# Substitutions in a nanobody against a phage zinc finger protein

The target was a DNA-binding phage zinc finger domain-containing protein from Alphaproteobacteria.

Target sequence, possibly a single domain: MPDFTAHRHPALAVSCPICGEDCGHWCRTRNGRTAGDLHDARQAEADRQFIEQHGYGAAMVHAASGWLVDPRGCARD

Starting nanobody, numbered sequentially along the chain: QVQLVESGGALVQPGGSLRLSCAASGFTLRNYYLRWYRQAPGKEREWVAGMNPSGTETSYEDSVKGRFTISRDDARNTVYLQMNSLKPEDTAVYYCNVYYLSSYWGQGTQVTVSS

Here is the predicted structure of the unmutated complex.
Amino acid sequence: MPDFTAHRHPALAVSCPICGEDCGHWCRTRNGRTAGDLHDARQAEADRQFIEQHGYGAAMVHAASGWLVDPRGCARD
Amino acid sequence: QVQLVESGGALVQPGGSLRLSCAASGFTLRNYYLRWYRQAPGKEREWVAGMNPSGTETSYEDSVKGRFTISRDDARNTVYLQMNSLKPEDTAVYYCNVYYLSSYWGQGTQVTVSS
Repeated sequence: MPDFTAHRHPALAVSCPICGEDCGHWCRTRNGRTAGDLHDARQAEADRQFIEQHGYGAAMVHAASGWLVDPRGCARD
Repeated sequence: QVQLVESGGALVQPGGSLRLSCAASGFTLRNYYLRWYRQAPGKEREWVAGMNPSGTETSYEDSVKGRFTISRDDARNTVYLQMNSLKPEDTAVYYCNVYYLSSYWGQGTQVTVSS
């Protein structure tokens, strides 16, 4: 199961279905340069896997110590 | 750049209805899981409703099932929460949220249900 707290952006927990970059590695453009943003499809895949693992009510919270999973979605930023 | 703006909160009588809106700019809502949360005074924020990117699946907290409906207008890049049969227990600030973008919460809109 992916660890959504392990990276500087939670969507890095999954591979990108567009550019193929593995867990932990930022997305790349077709010519191999670092993309400006993570691909939308990667973020959608991360959402799908997060919801499958933690449920609709859970949330990611960006705290001073890094990303955290709030399983009840209670925290406010 | 990226913004979520809630609106539609009001003071209503028990049994009344409201429709909340959350307008997004700087990104396209239909690519993301969408959620509504609420926070009553002195309580932790709680999840209320959710919708998948295609809009084909919705889910609700037990206390609002059958009374609240999440929906989306892709042309206006806006998500809604239709709230019917409102109870005093529904009094809270309501927030919309786009998944993974916890920094992309709206500022909230106040709903007050009192007799």

All structures and binding effects described here were computed, not measured.

## 1. Y99D and Y100D

Together, Y99D and Y100D in the binder's CDR3 loop were predicted to destabilize the complex. They exchanged neighboring aromatic rings for negative charges, but neither version could be placed reliably on the target, so contacts offered no explanation. The starting nanobody remained the working design.

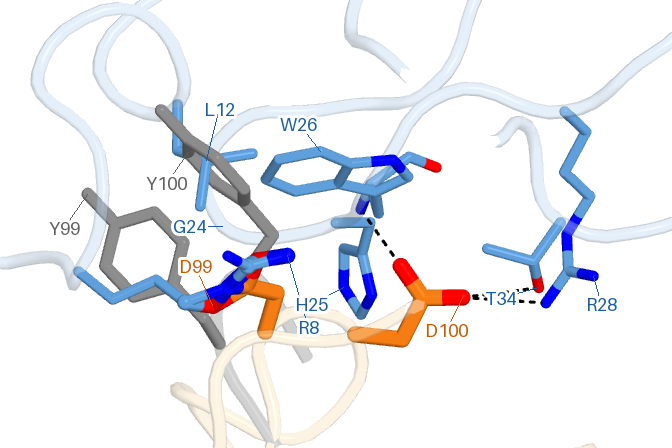
Y99D and Y100D near target Arg8, His25, Trp26 and Arg28, with the old binder overlaid on the new pose, old side chains gray, new ones orange and target residues blue. These views use one predicted model apiece and draw its polar contacts as dashes; a bond that most other predictions lack is treated as absent in the text.

## 2. R35N

R35N in CDR1 lowered the predicted stability of the complex and was dropped. A long, positive side chain became short and neutral, but the binding geometry was too uncertain to show why that mattered.

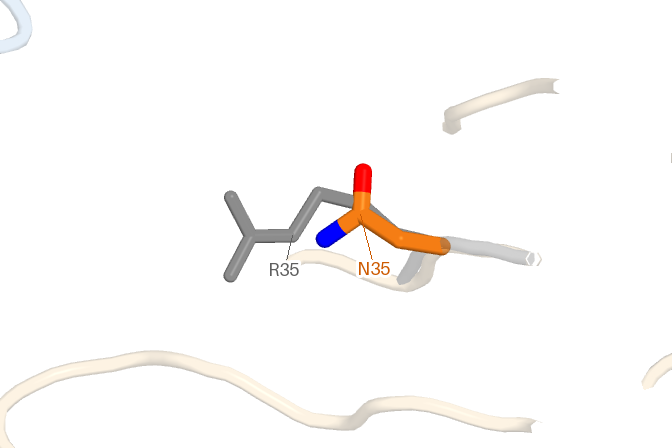
R35N, with the old binder overlaid on the new pose and no target residue near enough to draw.

## 3. Y33L

Replacing a CDR1 ring with a branched aliphatic group, Y33L, was also predicted to destabilize the complex. Again there was no dependable pose to interpret, and binder Tyr33 stayed.

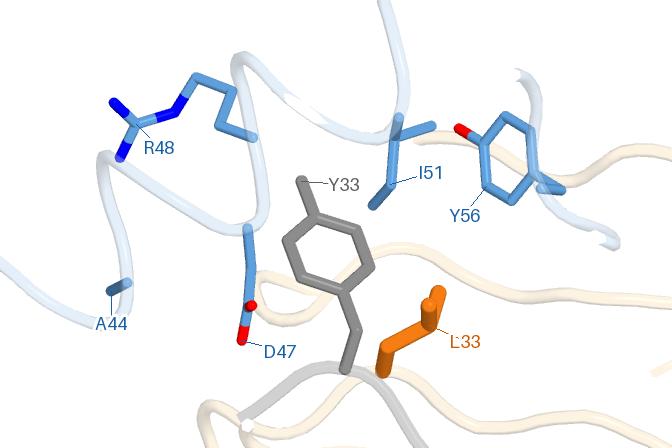
Y33L beside target Asp47, Arg48, Ile51 and Tyr56.

## 4. R35F

R35F was computed to be destabilizing, with the pose still unresolved. Neither an amide nor a ring had matched binder Arg35, suggesting that its reach or charge was useful, and it was retained.

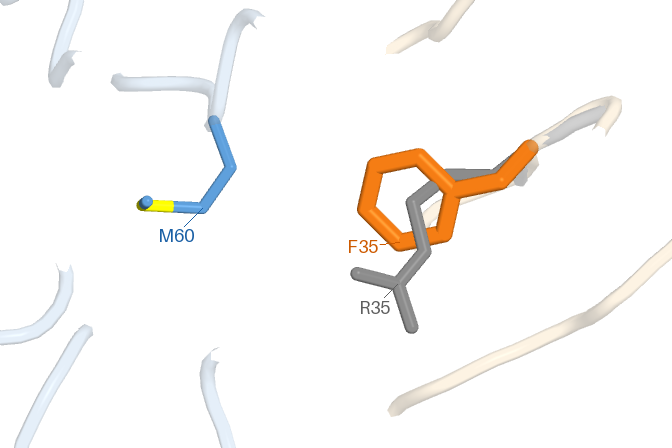
R35F near target Met60, with the old binder overlaid on the new pose.

## 5. Y32F and Y99L

Y32F in CDR1 and Y99L in CDR3 were predicted to stabilize the complex greatly, and both entered the working design. The nanobody now adopted a well-defined pose. Its Leu99 rested against Asp47, Phe50 and Ile51 on a target helix, while its Phe32 made no consistent contact.

Leucine plausibly fitted this partly hydrophobic surface better than the bulkier tyrosine. Because the substitutions came together, however, neither could be credited alone.

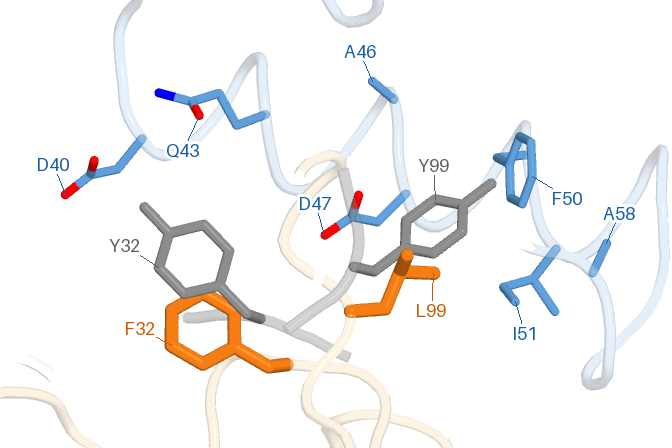
Y32F and Y99L with target Gln43, Asp47, Phe50 and Ile51.

## 6. S59Y and Y100F

The pairing of S59Y in CDR2 with Y100F in CDR3 was predicted to destabilize the complex and was discarded. Binder Tyr59 kept serine's packing against target Tyr56 and added a hydrogen bond. Binder Phe100 gave up tyrosine's hydrogen bond to target Gln43 and lay instead against Phe4, Pro10, Ala46, Asp47, Phe50 and Met60.

Although binder Phe32 gained contact with target Gln43 and Ala44, binder Leu99 lost target Ile51 and binder Leu101 lost target Ala46. The new packing may have come at the expense of the loop's existing fit.

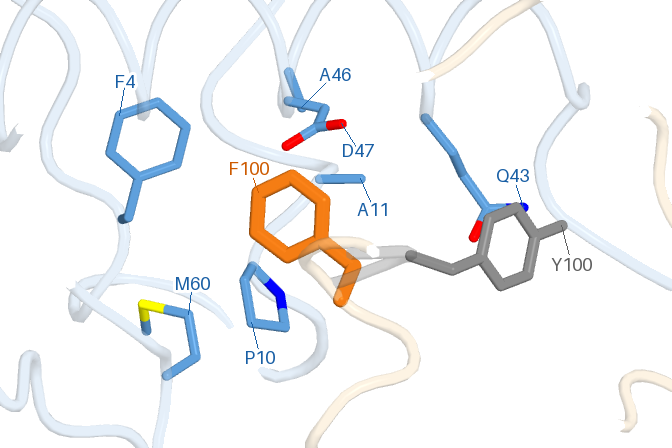
Y100F among target Phe4, Pro10, Gln43, Asp47 and Met60.

## 7. Y33S and L101F

Y33S with L101F brought a large predicted destabilization, and neither was kept. Binder Tyr33 had spanned target Asp47, Arg48, Ile51 and Tyr56, whereas serine hydrogen-bonded to Asp47 and packed only against Ile51. In CDR3, Leu101 had touched target Pro10, Ala11 and Ala46 and bonded through its backbone to Asp47, but phenylalanine found no lasting partner.

The pose shifted, and new contacts, such as binder Pro53 against target Asp47, apparently did not repay these losses.

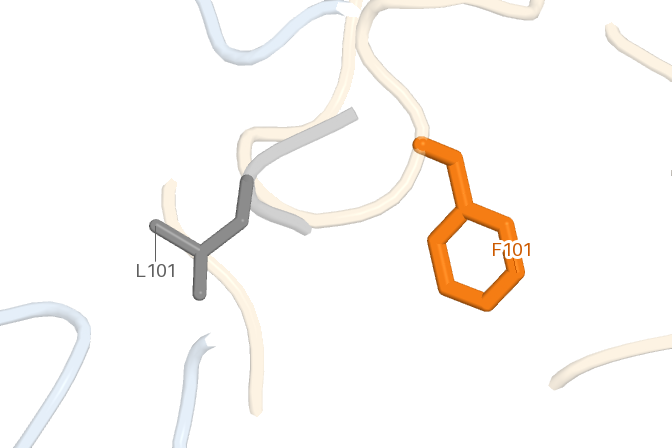
L101F, with the old binder overlaid on the new pose and no target residue within drawing distance.

## 8. Y100S and S103H

The CDR3 substitutions Y100S and S103H were predicted to stabilize the complex and were carried forward. Binder Ser100 only grazed target Gln43 and Asp47, giving up tyrosine's hydrogen bond to Gln43. Binder Ser103 had lacked a regular partner, but histidine hydrogen-bonded to target Asp77 and the backbone of Met60.

Histidine's longer reach, reduced bulk at position 100, or both could have helped. The gain came despite binder Arg45 approaching the similarly charged target Arg76.

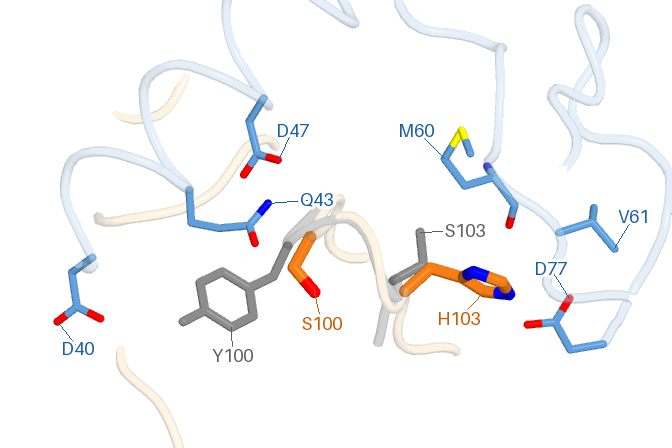
Y100S and S103H with target Gln43, Asp47, Met60 and Asp77.

## 9. G50H

G50H in CDR2 was predicted to destabilize the complex severely and was rejected. Binder Gly50 had just brushed target Tyr56, and with histidine the nanobody no longer had a reliable placement. There may have been little room for a side chain here.

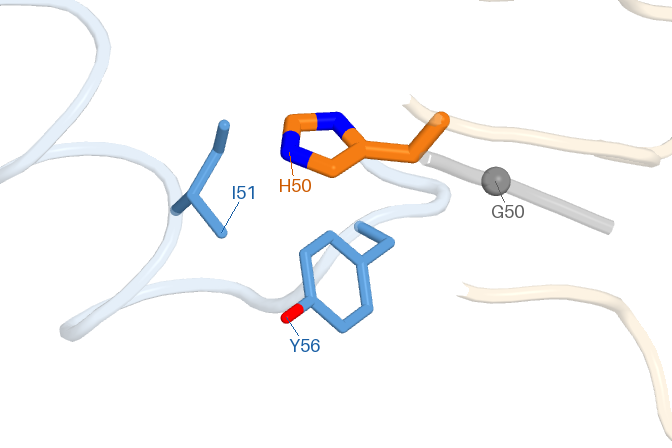
G50H near target Ile51 and Tyr56.

## 10. G50L and L99A

Predicted stability fell sharply with G50L and L99A, leaving the working design unchanged. The pair added bulk at binder Gly50 and shortened binder Leu99, which had covered target Asp47, Phe50 and Ile51. No trustworthy pose remained, and the two effects could not be separated.

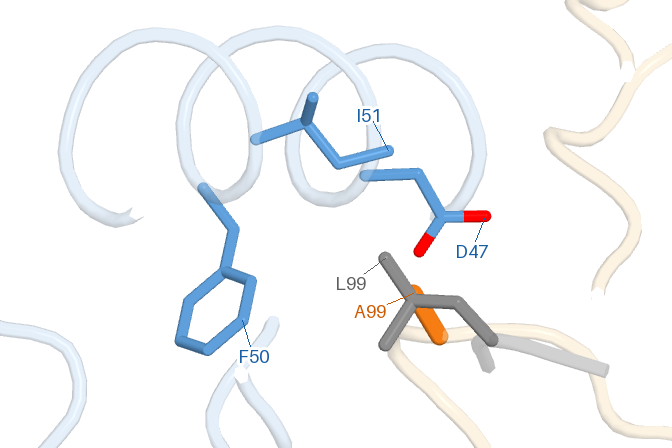
L99A beside target Asp47, Phe50 and Ile51.

## 11. N52W

N52W in CDR2 was strongly destabilizing in the prediction and was set aside. Binder Asn52 had made only light contact with target Tyr56, and tryptophan left the pose uncertain. Its large ring may have crowded the site, since light contact need not mean spare space.

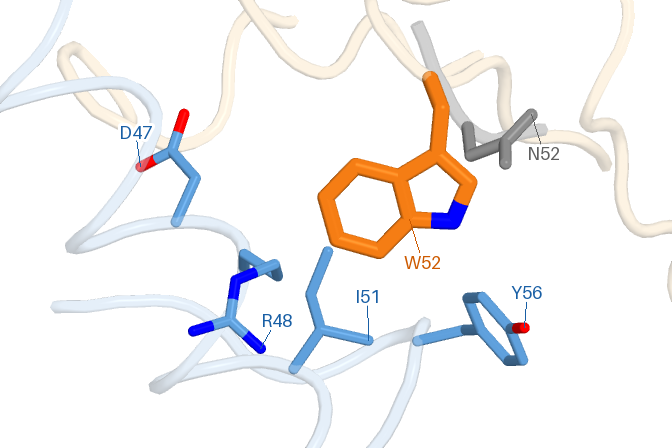
N52W with target Asp47, Arg48, Ile51 and Tyr56.

## 12. L101Y

L101Y left the predicted stability about the same. Binder Leu101 had packed against target Pro10, and tyrosine added His9, Met60 and a hydrogen bond to Asp47. Meanwhile, binder Arg45 lost its bond to the backbone of target Gly73. Gains and losses may have cancelled, and leucine stayed.

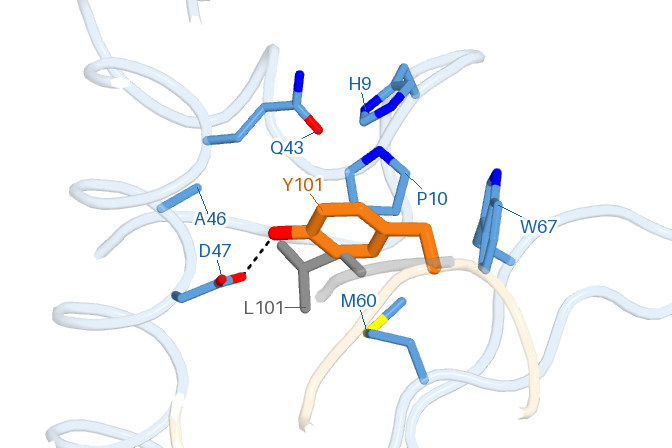
L101Y among target His9, Pro10, Asp47 and Met60.

## 13. Y33F and L101G

Combining Y33F with L101G was predicted to destabilize the complex, so both were dropped. Binder Phe33 preserved tyrosine's packing partners. Binder Gly101 bonded through its backbone to target Asp47 but no longer covered Pro10.

Elsewhere, binder Leu99 lost target Phe50, while binder Asn52 gained a backbone hydrogen bond to target Tyr56. Reduced hydrophobic packing in CDR3 was a plausible cause, although the missing tyrosine hydroxyl could also have mattered.

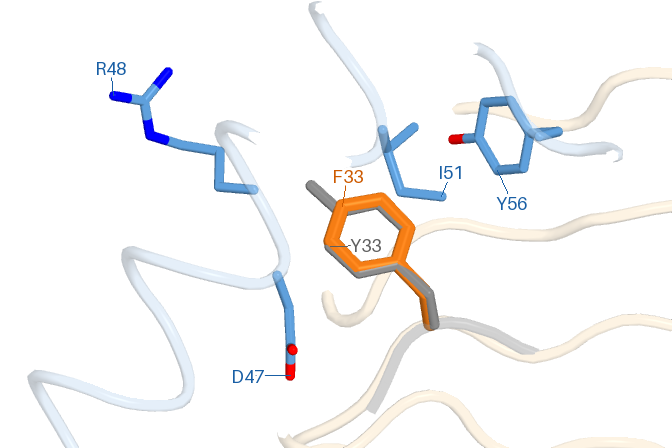
Y33F beside target Asp47, Arg48, Ile51 and Tyr56.

## 14. L99N

L99N was predicted to stabilize the complex and joined the working design. Binder Asn99 kept leucine's contact with target Asp47 but released Phe50 and Ile51. At the same time, binder Phe32 settled against target Gln43, Ala44 and Asp47.

This step isolated one substitution, yet its benefit seemed indirect: the smaller, polar residue may have let nearby binder side chains fit the helix better.

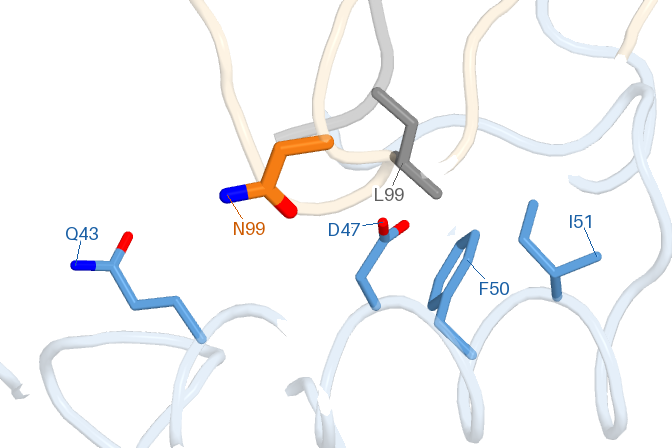
L99N with target Gln43, Asp47, Phe50 and Ile51.

## 15. S59R and S102M

With S59R and S102M, predicted stability was essentially unchanged, and neither was adopted. Binder Arg59 lay against target Tyr56 as serine had, and CDR3 position 102 had no persistent contact with either side chain. Binder Ser100 lost a hydrogen bond to the backbone of target Asp47 without evident net cost.

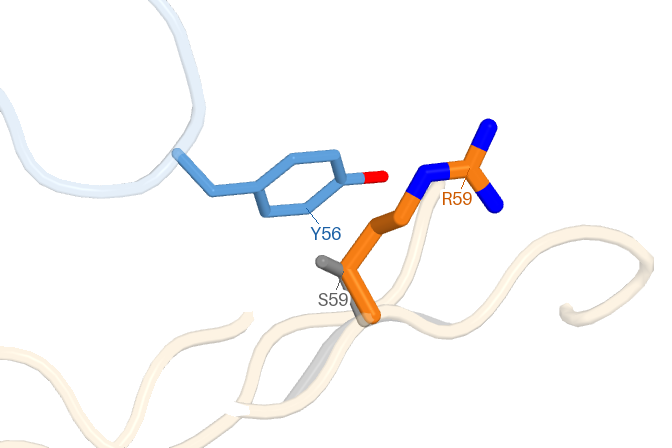
S59R beside target Tyr56.

## 16. L101V

L101V was predicted neither to stabilize nor to destabilize the complex appreciably, so leucine remained. In the working design, binder Leu101 now contacted target Phe4, Pro10, Ala11, Ala46, Phe50 and Met60. Valine kept most of these, exchanging Met60 for Asp47. This hydrophobic patch apparently tolerated a somewhat smaller nonpolar group.

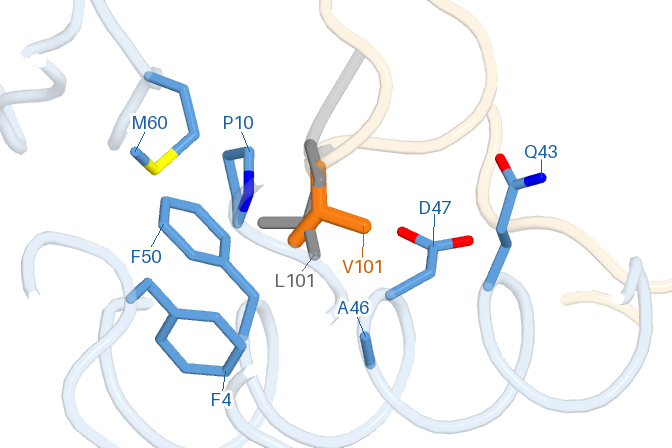
L101V among target Phe4, Pro10, Ala46, Phe50 and Met60.

## 17. G50A and L101N

G50A and L101N together were predicted to destabilize the complex greatly and were not retained. Binder Ala50 pressed against target Tyr56, which glycine had only skimmed. Binder Asn101 kept target Phe4, Pro10 and Ala46 but lost Ala11, Phe50 and Met60.

Around target Tyr56, binder Asn52 lost its backbone hydrogen bond while binder Tyr37 gained a bond. Crowding there, the cost of placing an amide in a hydrophobic patch, or both could have been responsible.

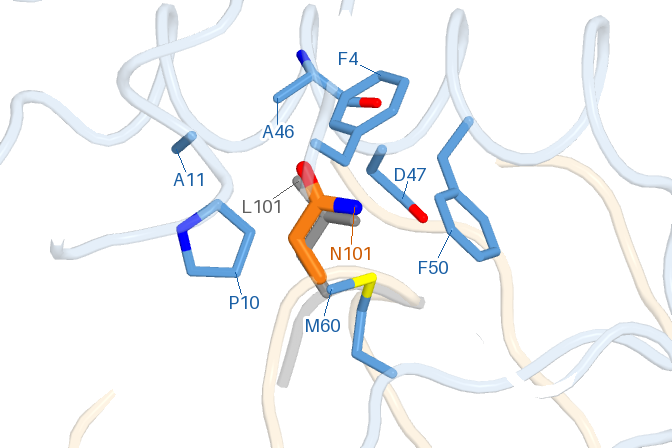
L101N among target Phe4, Pro10, Ala11, Phe50 and Met60.

## 18. F32I

A large predicted destabilization followed F32I in CDR1, and phenylalanine was kept. Binder Phe32 had lain across target Gln43, Ala44 and Asp47, whereas isoleucine scarcely reached Ala44. The adjacent binder Tyr33 also lost its packing and backbone hydrogen bond with target Asp47.

New contacts elsewhere did not compensate. The flat ring probably helped seat this stretch of CDR1 on the helix.

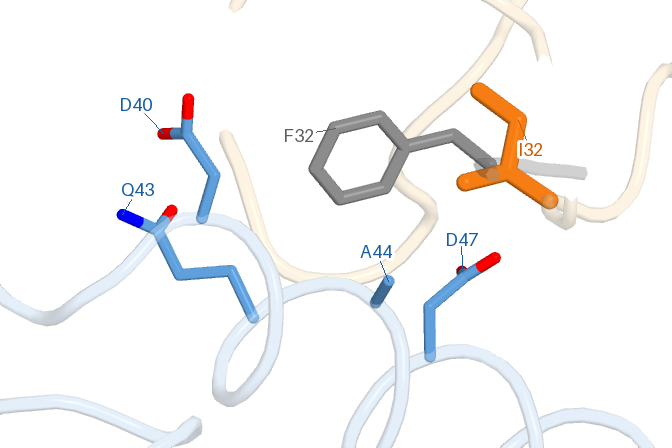
F32I near target Asp40, Gln43, Ala44 and Asp47.

## What the predictions favored

The best design carried Y32F, Y99N, Y100S and S103H, and was predicted to form a far more stable complex than the starting nanobody.

Its sequence: QVQLVESGGALVQPGGSLRLSCAASGFTLRNFYLRWYRQAPGKEREWVAGMNPSGTETSYEDSVKGRFTISRDDARNTVYLQMNSLKPEDTAVYYCNVNSLSHYWGQGTQVTVSS

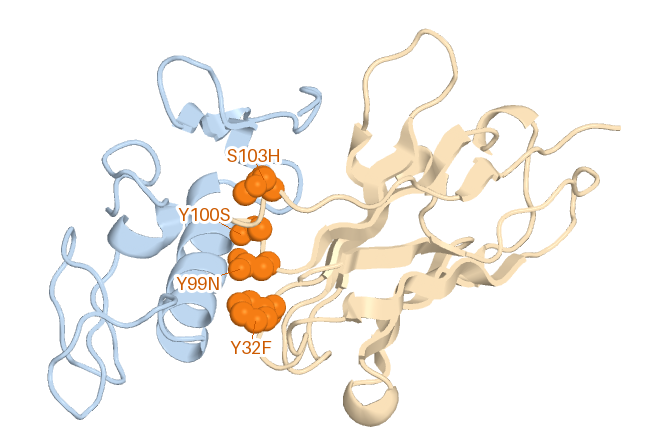
The whole final complex, with the target pale blue, the binder pale orange and side chains that differ from the start as orange spheres.

Along the target helix around Asp47, the predictions favored aromatic rings at binder positions 32 and 33, accompanied by the compact, polar Asn99 and Ser100, the latter hydrogen-bonding to Asp47. The target patch around Phe4, Pro10 and Phe50 suited leucine at binder position 101, with valine or tyrosine doing about as well. Binder His103, never tested alone, ended up against target Trp67.

Target Tyr56 was another center of the modelled interface, engaged by binder Tyr33, Arg35, Trp47, Asn52, Glu57 and Ser59. The binder's framework also supplied polar contacts: Tyr37 and Arg45 bonded to the target backbone, and Glu44 formed a salt bridge with target Arg72.

The predictions argued against adding bulk at binder Gly50 or Asn52, removing the rings at positions 32 and 33, or replacing Arg35. Glycine, asparagine and phenylalanine at position 101 also appeared in poorer designs, though only alongside other substitutions. Extra contacts alone were a weak guide, because a substitution often changed how its neighbors met the target.